# Reading a Nuclease-Domain Interface, One Mutant at a Time

The surface this binder covers is a mixed one. Helices of the target and the loops beside them present a greasy, partly aromatic patch of phenylalanine, isoleucine, tyrosine and leucine, edged by charged and polar side chains. It belongs to a bacterial HNH nuclease domain-containing protein; HNH domains are best known for cutting nucleic acids.

The binder is a small protein with three helices. Both the structures and the verdicts on binding are computed predictions, not measurements. Each mutant is compared with the best design so far, and its edits are carried forward only if it is predicted to bind better.

Target sequence: MTSNSISAELRKFVIQRASGCCEYCLIHQDFSIYTHEVDHIIAVKHGGETTADNLALSCLSCNRHKGSDFATIDQVTKEIVPLFNPRLQVWDEHFYIPNARIEGKTHIGQGTARLLQFNVPNRVLQRQVLMNQGQYP

Starting binder sequence: DDEEVEKELEKLFQKLKRKYRELFSPGEDPVDFLDQNSSPAAQALLAAIIKVAVAYYRYRKRN

Computed backbone of the complex, before any changes:
């Protein structure tokens, strides 16, 4: 908890701002087996600051797959592209949700969906169950 | 009576989560197991956990 110096007040703010949802895959923390985490969008080791403008709420899966990465390689152009940044970008401009999958509309969205592994079978299963219950997105 | 249902759903939710975690082998990464396990029994348990969570949330957050 204290190893990254994020105060309790700042954590509460980030969770409230996100409405309890992972800001990458949109799953609400009430429906997750593991606790969502408040973490840096740009990792501290890359010069990211511990401020509300550089923090996001994320589910364990998104947080683990993202790690300290802030960019990836576009599989078509082979260029470096940044990952989706929930503080600077609008989710619906980069992603859409066909049949419980999350697909990218842009190279940023496509790279993010691939790197964070949004569409592995059990994650799609989880979203499908929630959609059938009216609780996703 | 709604409070009793909520308490029973919370107990079931916690019980099912424990059973799911007991499927991990020692040293297995829980994220990899959660995301990638294709066993029909594990997938059915995961789906059941989510359905129980939704039911619990509905009783807890009435209003």
């Amino acid at each position: 908890m204290t190893s990254n110096s994020i105060s309790a007040e700042l954590r509460k703010f980030v969770i409230q701002r996100a409405s309890g949802c992972c800001e990458y895959c949109l799953i609400h923390q009430d429906f997750s087996i593991y606790t969502h985490e408040v973490d840096h969008i740009i990792a501290v080791k890359h010069g990211g600051e511990t401020t509300a403008d550089n923090l996001a709420l994320s589910c364990l899966s998104c947080n683990r797959h993202k790690g300290s990465d802030f960019a990836t390689i576009d599989q078509v152009t082979k260029e470096i592209v940044p990952l989706f940044n929930p503080r600077l970008q609008v989710w619906d401009e980069h992603f859409y949700i066909p049949n419980a999958r999350i697909e990218g509309k842009t190279h940023i969205g496509q790279g993010t969906a691939r790197l964070l592994q949004f569409n592995v079978p059990n994650r799609v299963l989880q979203r499908q169950v929630l959609m059938n219950q009216g609780q996703y997105p | 009576d709604d409070e009793e249902v909520e308490k029973e759903l919370e107990k079931l939710f916690q019980k099912l989560k424990r059973k799911y975690r007991e499927l991990f082998s020692p040293g297995e990464d829980p994220v990899d197991f959660l995301d990638q396990n294709s066993s029909p029994a594990a997938q059915a348990l995961l789906a059941a956990i989510i359905k129980v969570a939704v039911a619990y949330y509905r009783y807890r957050k009435r209003n």

In the starting model, the binder's helix 3 runs along the target's Phe31, Asn122, Gln126 and Val129, while helix 1 meets Ile33. Helix 2 and the loops around it reach Tyr34, Arg64 and Arg123.

## 1. Lys17Pro and Tyr57Thr

Lys17, in binder helix 1, rests against the target's Ile33. Tyr57, in helix 3, lies against Asp30 and Phe31.

If both edits were made, predicted binding would probably be badly compromised. The best design so far is still the start. The model finds no reliable placement for either new residue, so contacts can't explain the drop. Proline's poor fit within a helix is one likely factor.

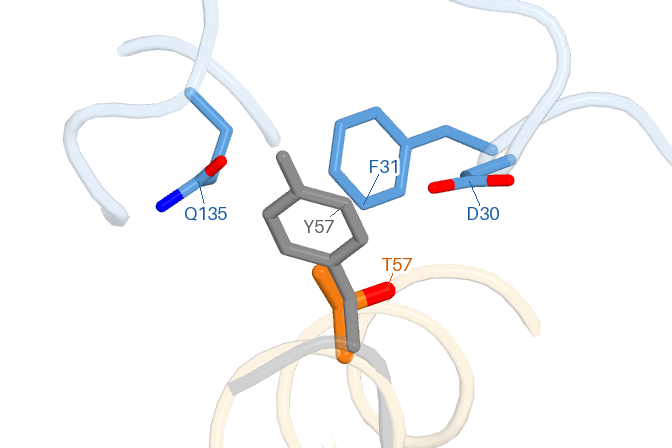
Close-up of Tyr57Thr near the target's Asp30, Phe31 and Gln135, with the old side chain gray, the new one orange and the target's residues blue. Throughout, dashed lines are the polar contacts of just the one model drawn; the discussion ignores those that don't recur across predictions.

## 2. Phe24Ala, Pro30Met, Asp35Phe and Leu46Arg

Phe24, in a loop, and Pro30, in helix 2, both touch the target's Tyr34. Asp35 hydrogen-bonds to Ser61 and His65 and contacts Val120 and Arg123. Leu46, in helix 3, sits against Ile33, Asn122 and Gln126.

Against the best design so far, this mutant is predicted to be much weaker, and it is dropped. None of the four new side chains is placed with confidence. Asp35Phe does remove a negative charge near Arg123, which may hurt, but the edits can't be separated.

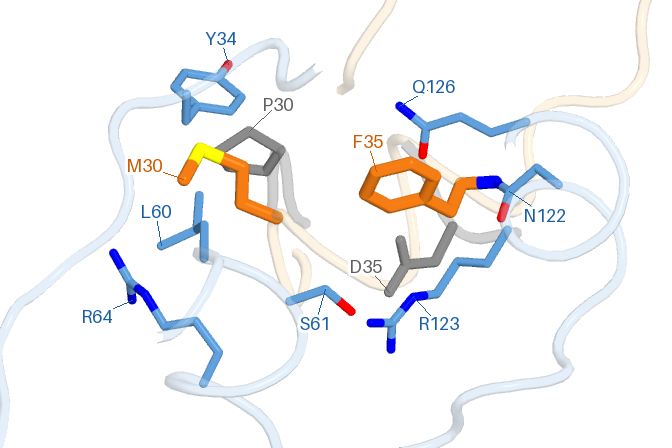
Close-up of Asp35Phe and Pro30Met, with the target's Tyr34, Leu60, Ser61, Arg64, Asn122, Arg123 and Gln126.

## 3. Lys17Met, Gln43Asn, Ile49Ala and Ala53Arg

Lys17 and Ile49 both touch the target's Ile33. Gln43 hydrogen-bonds to Asn122 and contacts Leu125, and Ala53 sits on Phe31.

The predicted binding call for this mutant is unchanged, so the best design so far stands. Met17 still covers Ile33, and Arg53 gains a hydrogen bond to the backbone of Asp30. Asn43 keeps Leu125 but loses its bond to Asn122, and Ala49 loses its contact. Gains and losses probably offset each other.

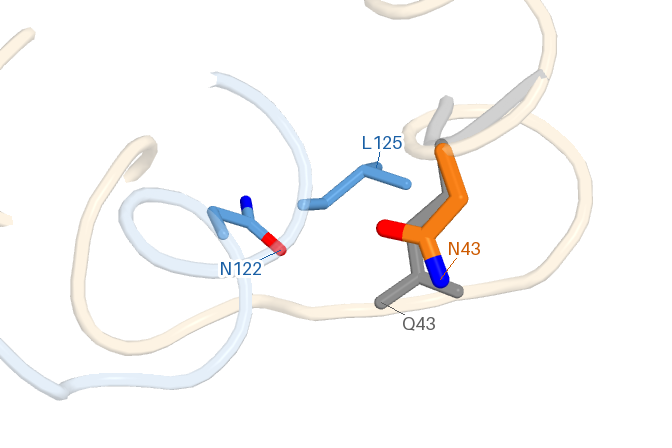
Close-up of Gln43Asn beside the target's Asn122 and Leu125.

## 4. Leu46Phe and Tyr57Asp

Leu46 contacts the target's Ile33, Asn122 and Gln126; Tyr57 contacts Asp30 and Phe31.

This variant is predicted to bind about as well as the best design so far, which is kept. Phe46 holds all three of leucine's contacts. Asp57 still meets Phe31 but puts a negative charge near Asp30. That should be unfavorable, though a new hydrogen bond from the binder's Arg21 to the backbone of Ile33 may compensate.

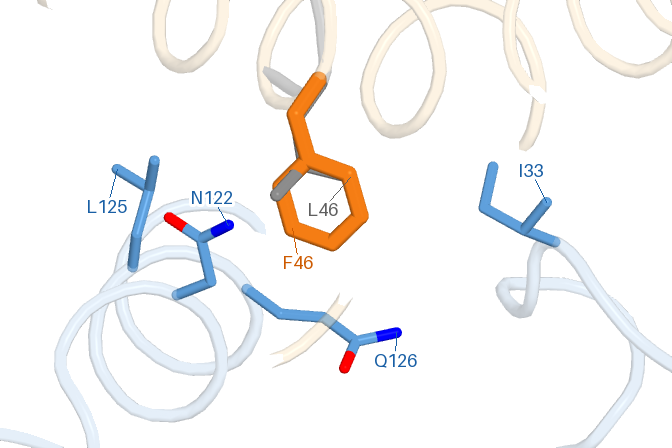
Close-up of Leu46Phe with the target's Ile33, Asn122, Leu125 and Gln126.

## 5. Phe13Ala, Leu46Ala, Val54Ile and Arg58Phe

Phe13, in helix 1, only grazes the target's Asp30. Leu46 keeps its contacts with Ile33, Asn122 and Gln126. Val54 touches Phe31, Gln133 and Gln135, and Arg58 hydrogen-bonds to the backbone of Gln133.

If these edits were made, predicted binding would probably be severely compromised, and none is carried forward. The modelled positions of the new residues are too uncertain to interpret. Two of the edits shrink oily side chains, a plausible cost, but no single edit can be blamed.

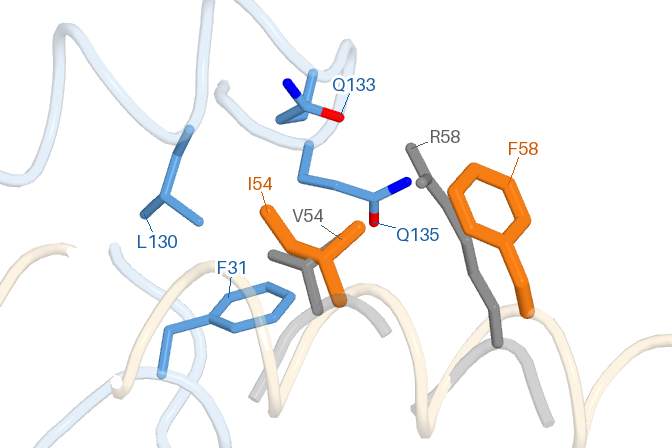
Close-up of Val54Ile and Arg58Phe with the target's Phe31, Leu130, Gln133 and Gln135.

## 6. Ile50Ala, Ala53Gly, Val54Ala and Tyr57Asp

All four sit on helix 3. Ile50 contacts the target's Gln126, Val129 and Leu130; Ala53 contacts Phe31; Val54 contacts Phe31, Gln133 and Gln135; Tyr57 contacts Asp30 and Phe31.

Against the best design so far, the mutant is predicted to be far weaker, so it goes no further. Ala50 loses Gln126, Ala54 keeps only Gln135, and Gly53 hardly reaches Phe31. Asp57 again brings negative charge near Asp30. The likely reason is the combined loss of side-chain bulk around Phe31.

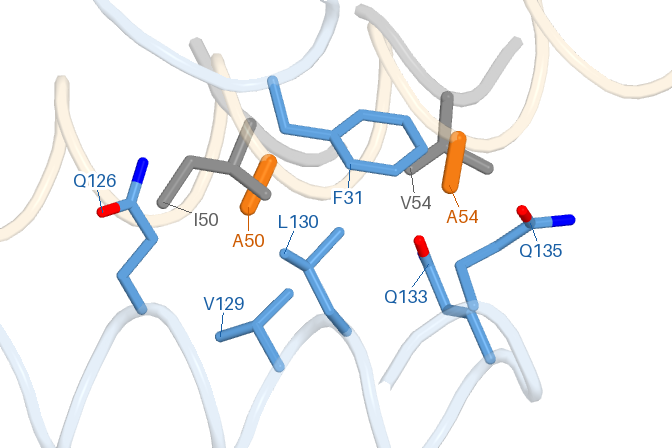
Close-up of Ile50Ala and Val54Ala with the target's Phe31, Gln126, Val129, Leu130, Gln133 and Gln135.

## 7. Leu46Ser and Val54Ile

Leu46 touches the target's Ile33, Asn122 and Gln126. Val54 touches Phe31, Gln133 and Gln135.

The predicted binding call is strongly weakened, and the best design so far is unchanged. Ile54 keeps valine's contacts and adds Leu130. Ser46 trades its packing for a hydrogen bond to Gln126, while the binder's Tyr57 loses Phe31. Swapping an oily side chain for a small polar one is the likelier culprit, though the pair was not separated.

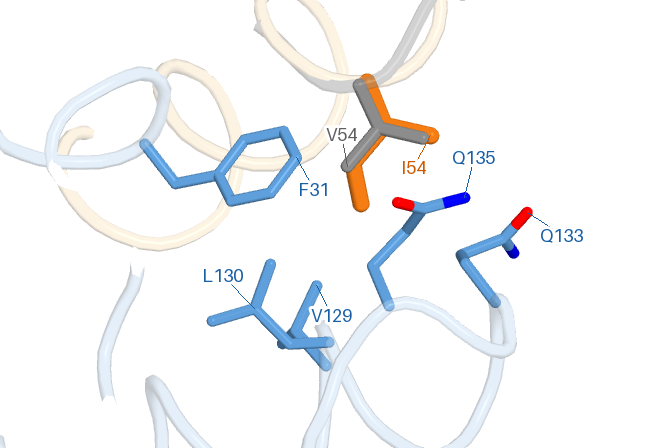
Close-up of Val54Ile with the target's Phe31, Val129, Leu130, Gln133 and Gln135.

## 8. Ile50Gln and Lys51Arg

Ile50 contacts the target's Gln126, Val129 and Leu130, and neighboring Lys51 contacts Val129.

This variant is predicted to bind less avidly than the best design so far, which remains in place. Gln50 gains a hydrogen bond to the backbone of Phe31 but loses Leu130, and Arg51 makes only marginal contact. Less oily packing may be the cost.

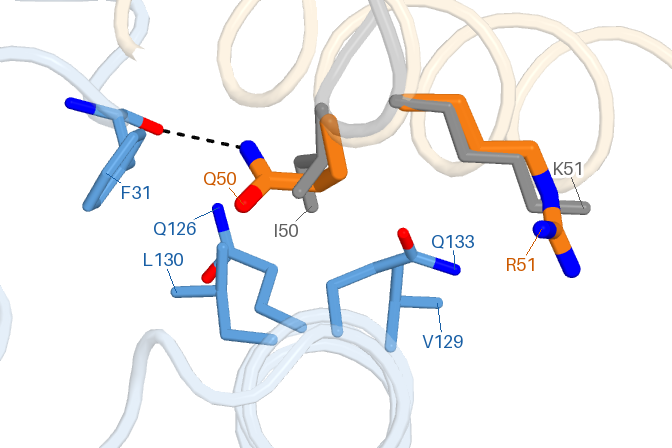
Close-up of Ile50Gln and Lys51Arg with the target's Phe31, Gln126, Val129, Leu130 and Gln133.

## 9. Arg21Met and Tyr56Arg

Arg21, in helix 1, lightly brushes the target's Tyr34. Tyr56, in helix 3, has no steady contact with the target.

If both edits were made, predicted binding would probably be improved. This mutant becomes the best design so far, and both edits are carried forward. Met21 now packs against Tyr34, Arg56 hydrogen-bonds to the backbone of Asp30, and the binder's Lys17 gains a bond to the backbone of Ile33. Arg56's positive charge near Asp30 probably helps, but the two edits can't be credited separately.

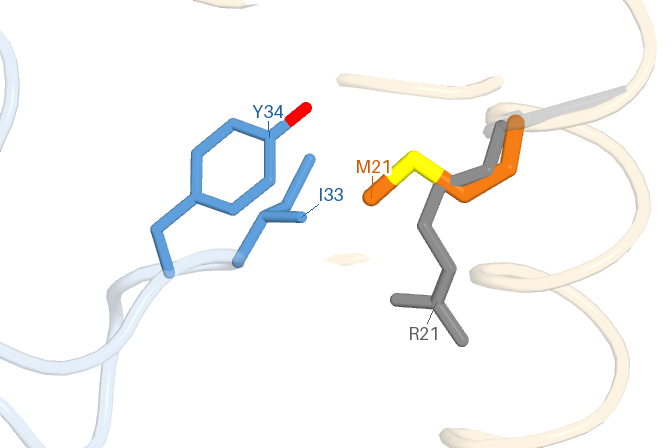
Close-up of Arg21Met with the target's Ile33 and Tyr34.

## 10. Lys17Leu and Gln43Gly

Lys17 now both packs on the target's Ile33 and hydrogen-bonds to its backbone. Gln43 bonds to Asn122 and touches Leu125.

Against the best design so far, the double mutant is predicted to be weaker, and it is set aside. Leu17 keeps the packing but not the hydrogen bond. Gly43, with no side chain to speak of, loses Asn122 and barely meets Leu125. Lost polar contacts are the probable reason.

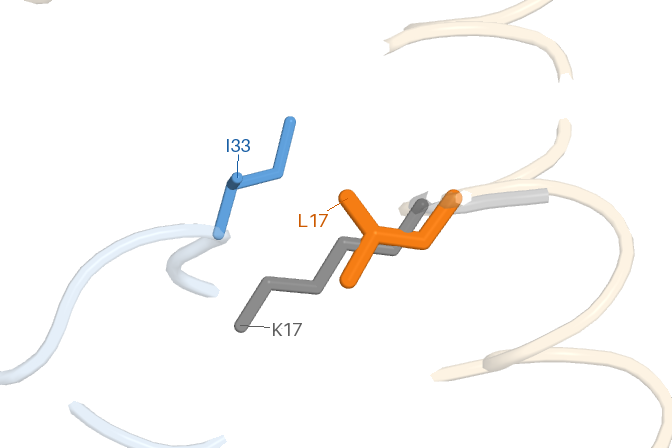
Close-up of Lys17Leu beside the target's Ile33.

## 11. Met21Glu, Gln36Asn, Ile50Thr and Tyr57His

Met21 packs on the target's Tyr34. Gln36, in helix 2, skims Gln117, Val120 and Asn122. Ile50 covers Gln126, Val129 and Leu130, and Tyr57 touches His28, Asp30, Phe31 and Gln135.

The predicted binding call is improved, so all four edits are carried into the best design so far. Glu21 hydrogen-bonds to Tyr34. Thr50 keeps every isoleucine contact and adds a bond to Gln126, while His57 gives up Gln135 but bonds to Asp30. Asn36 still only skims the target. Added polar contacts with little loss of packing probably explain the gain, with no edit isolated.

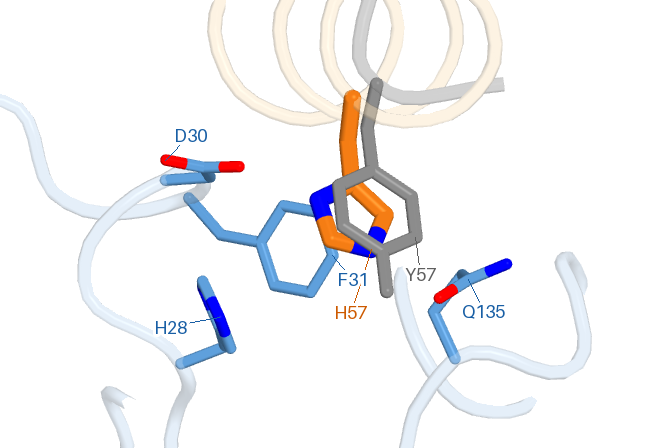
Close-up of Tyr57His with the target's His28, Asp30, Phe31 and Gln135.

## 12. Lys17Pro, Asp29Ala, Leu34Lys and Leu46Tyr

Lys17 packs on the target's Ile33 and Tyr34. Asp29, in a loop, forms a salt bridge with Arg64. Leu34, in helix 2, packs on Ile33 and Tyr34, and its backbone bonds to Asn122. Leu46 now touches only Asn122.

This variant is predicted to bind far less avidly than the best design so far, which is retained. Tyr46 gains a hydrogen bond to Gln126, but Ala29 loses the salt bridge and Lys34 loses all steady contact. Losing both a charge pair and oily packing is a likely cause.

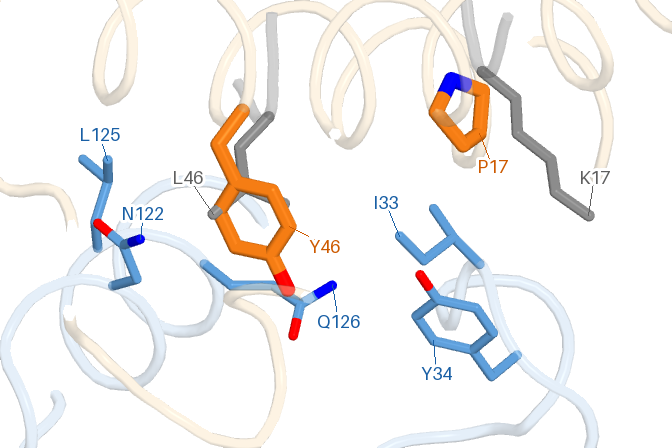
Close-up of Leu46Tyr and Lys17Pro with the target's Ile33, Tyr34, Asn122, Leu125 and Gln126.

## 13. Ile49Lys and Arg60Leu

Ile49 packs on the target's Ile33. Arg60, near the end of helix 3, forms a salt bridge with Asp30.

If both edits were made, predicted binding would probably be heavily compromised, so neither is kept. Lys49 still touches Ile33 and gains a hydrogen bond to the backbone of Phe31. Leu60, however, cannot pair with Asp30's charge and barely touches it. That is the likelier source of the loss, though the two edits were not tested apart.

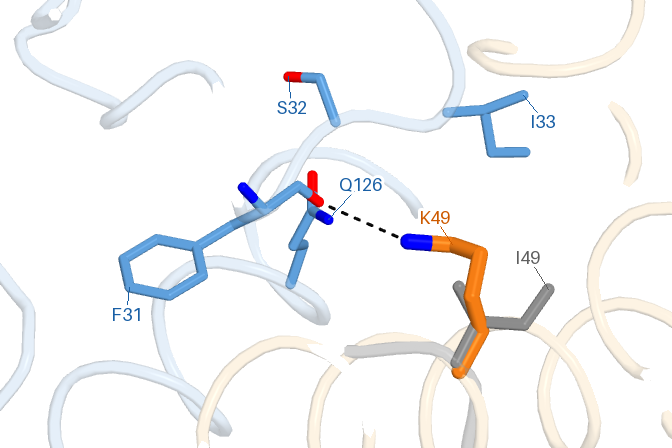
Close-up of Ile49Lys with the target's Phe31, Ser32, Ile33 and Gln126.

## 14. Asp35Leu, Ala47Tyr, Ile49Leu and Ala53Met

Asp35 bonds to the target's Ser61 and His65 and contacts Val120 and Arg123. Ala47 hardly touches Val129, Ile49 packs on Ile33, and Ala53 packs on Phe31.

Against the best design so far, this mutant is predicted to be equivalent, so nothing changes. Leu35 loses the polar contacts but packs on Gln117 and Val120. Tyr47 packs on Val129, Leu49 holds Ile33, and Met53 spreads across Asp30, Phe31, Ser32 and Ile33. The extra packing may pay for the lost hydrogen bonds.

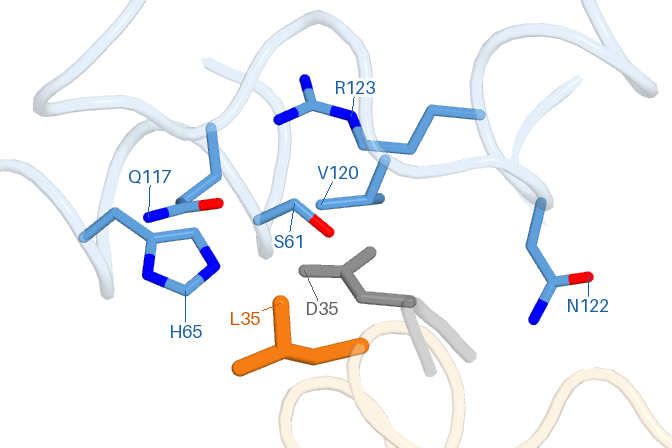
Close-up of Asp35Leu with the target's Ser61, His65, Gln117, Val120, Asn122 and Arg123.

## 15. Tyr20Leu and Arg58Leu

Tyr20, in helix 1, packs on the target's Ile33. Arg58 hydrogen-bonds to the backbone of Gln133.

The predicted binding call is unchanged, and the best design so far stays. Leu20 only grazes Ile33, and Leu58 only grazes Gln135. The contacts alone would suggest a loss, so they don't explain this result.

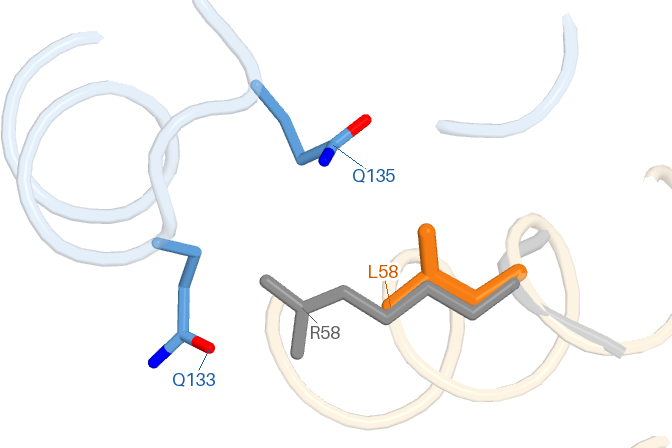
Close-up of Arg58Leu with the target's Gln133 and Gln135.

## 16. Asn37Leu and Arg58Gln

Asn37, in the loop after helix 2, bonds through its backbone to the target's Asn122. Arg58 bonds to the backbone of Gln133.

This variant is predicted to bind less avidly than the best design so far, and it is not adopted. Leu37 keeps the backbone bond and packs on Asn122; Gln58 merely brushes Gln135. Placing an oily side chain against a polar one may be unhelpful, but the cause remains unclear.

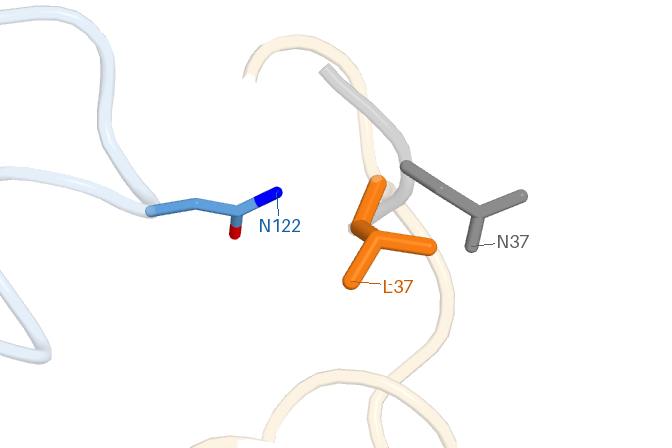
Close-up of Asn37Leu beside the target's Asn122.

## 17. Glu21Pro, Phe33Tyr, Leu34Thr and Ala47Phe

Glu21 hydrogen-bonds to the target's Tyr34. Phe33 slightly touches Asn122, Leu34 packs on Ile33 and Tyr34 while its backbone bonds to Asn122, and Ala47 is close to Val129 without much contact.

If these edits were made, predicted binding would probably be drastically compromised, and the best design so far holds. The model gives no dependable position for any of the four. A proline within helix 1 is a plausible problem, but the contacts cannot confirm it.

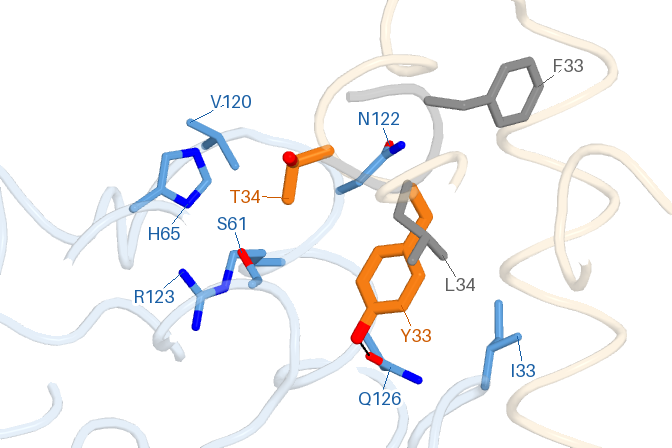
Close-up of Leu34Thr and Phe33Tyr with the target's Ile33, Ser61, His65, Val120, Asn122, Arg123 and Gln126.

## 18. Ala53Tyr and Val54Phe

Ala53 packs on the target's Phe31, and Val54 on Phe31, Gln133 and Gln135.

Against the best design so far, the mutant is predicted to be weaker, and its edits are left out. Both rings gain contacts: Tyr53 reaches Ser32 and Ile33, and Phe54 adds Val129 and Leu130. Elsewhere, the binder's Gln43 loses Asn122 and Leu125, and Leu46 loses Asn122. The larger side chains may disturb those neighbors.

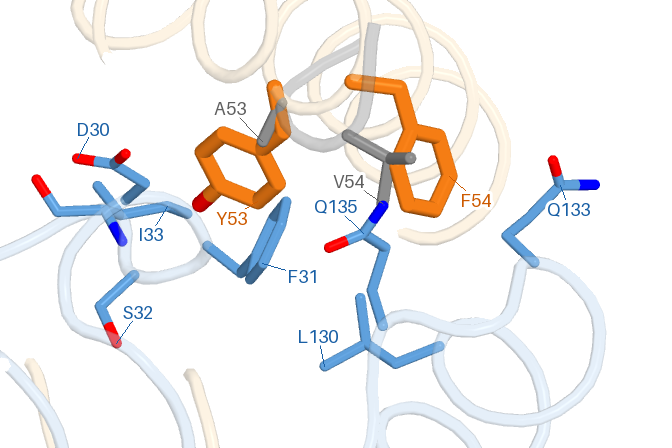
Close-up of Val54Phe and Ala53Tyr with the target's Asp30, Phe31, Ser32, Ile33, Leu130, Gln133 and Gln135.

## The overall best design

The overall best is the mutant from section 11. It differs from the start by Arg21Glu, Gln36Asn, Ile50Thr, Tyr56Arg and Tyr57His, and is predicted to bind far better than the start.

Final binder sequence: DDEEVEKELEKLFQKLKRKYEELFSPGEDPVDFLDNNSSPAAQALLAAITKVAVARHRYRKRN

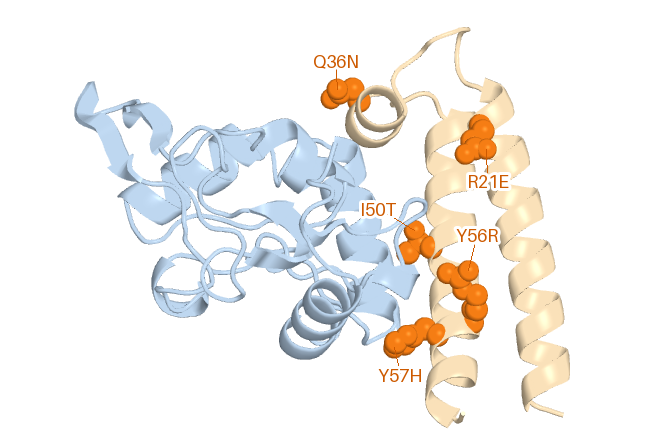
The whole final complex, with the target pale blue, the binder pale orange and the side chains that differ from the start shown as orange spheres.

## What this target wants from a binder

The predictions favor a helix 3 that packs snugly and adds polar contacts at its edges. Position 46 seems to want an oily side chain: phenylalanine was tolerated, while arginine, alanine, serine and tyrosine all appeared in mutants predicted to be much weaker, always alongside other edits. Position 50 favors a medium-sized side chain that keeps Gln126, Val129 and Leu130 covered; threonine does so and adds a hydrogen bond. At position 54, valine is the safest choice, since every replacement came in a mutant predicted to be weaker.

Around the target's Asp30, the predictions lean toward partners that are positive or can hydrogen-bond: Arg56, His57 and Arg60. An aspartate at 57 is risky, though one mutant tolerated it.

On helix 1, position 17 should cover Ile33, and lysine or methionine can do that. Proline at 17 or 21 is best avoided. Position 21 works with a side chain that engages Tyr34, either by packing or by hydrogen bonding. On helix 2, an oily residue at 34 looks sensible. So does keeping Asp29, in the loop just before it, to pair with Arg64, though neither position was tested alone.

Some positions look more forgiving. Asp35, Ile49, Ala53 and Arg58 each accepted at least one replacement without a predicted loss, so their contacts may matter less than they appear to. More contact is not automatically better, either: large rings at 53 and 54 touched more of the target and still came with a weaker prediction.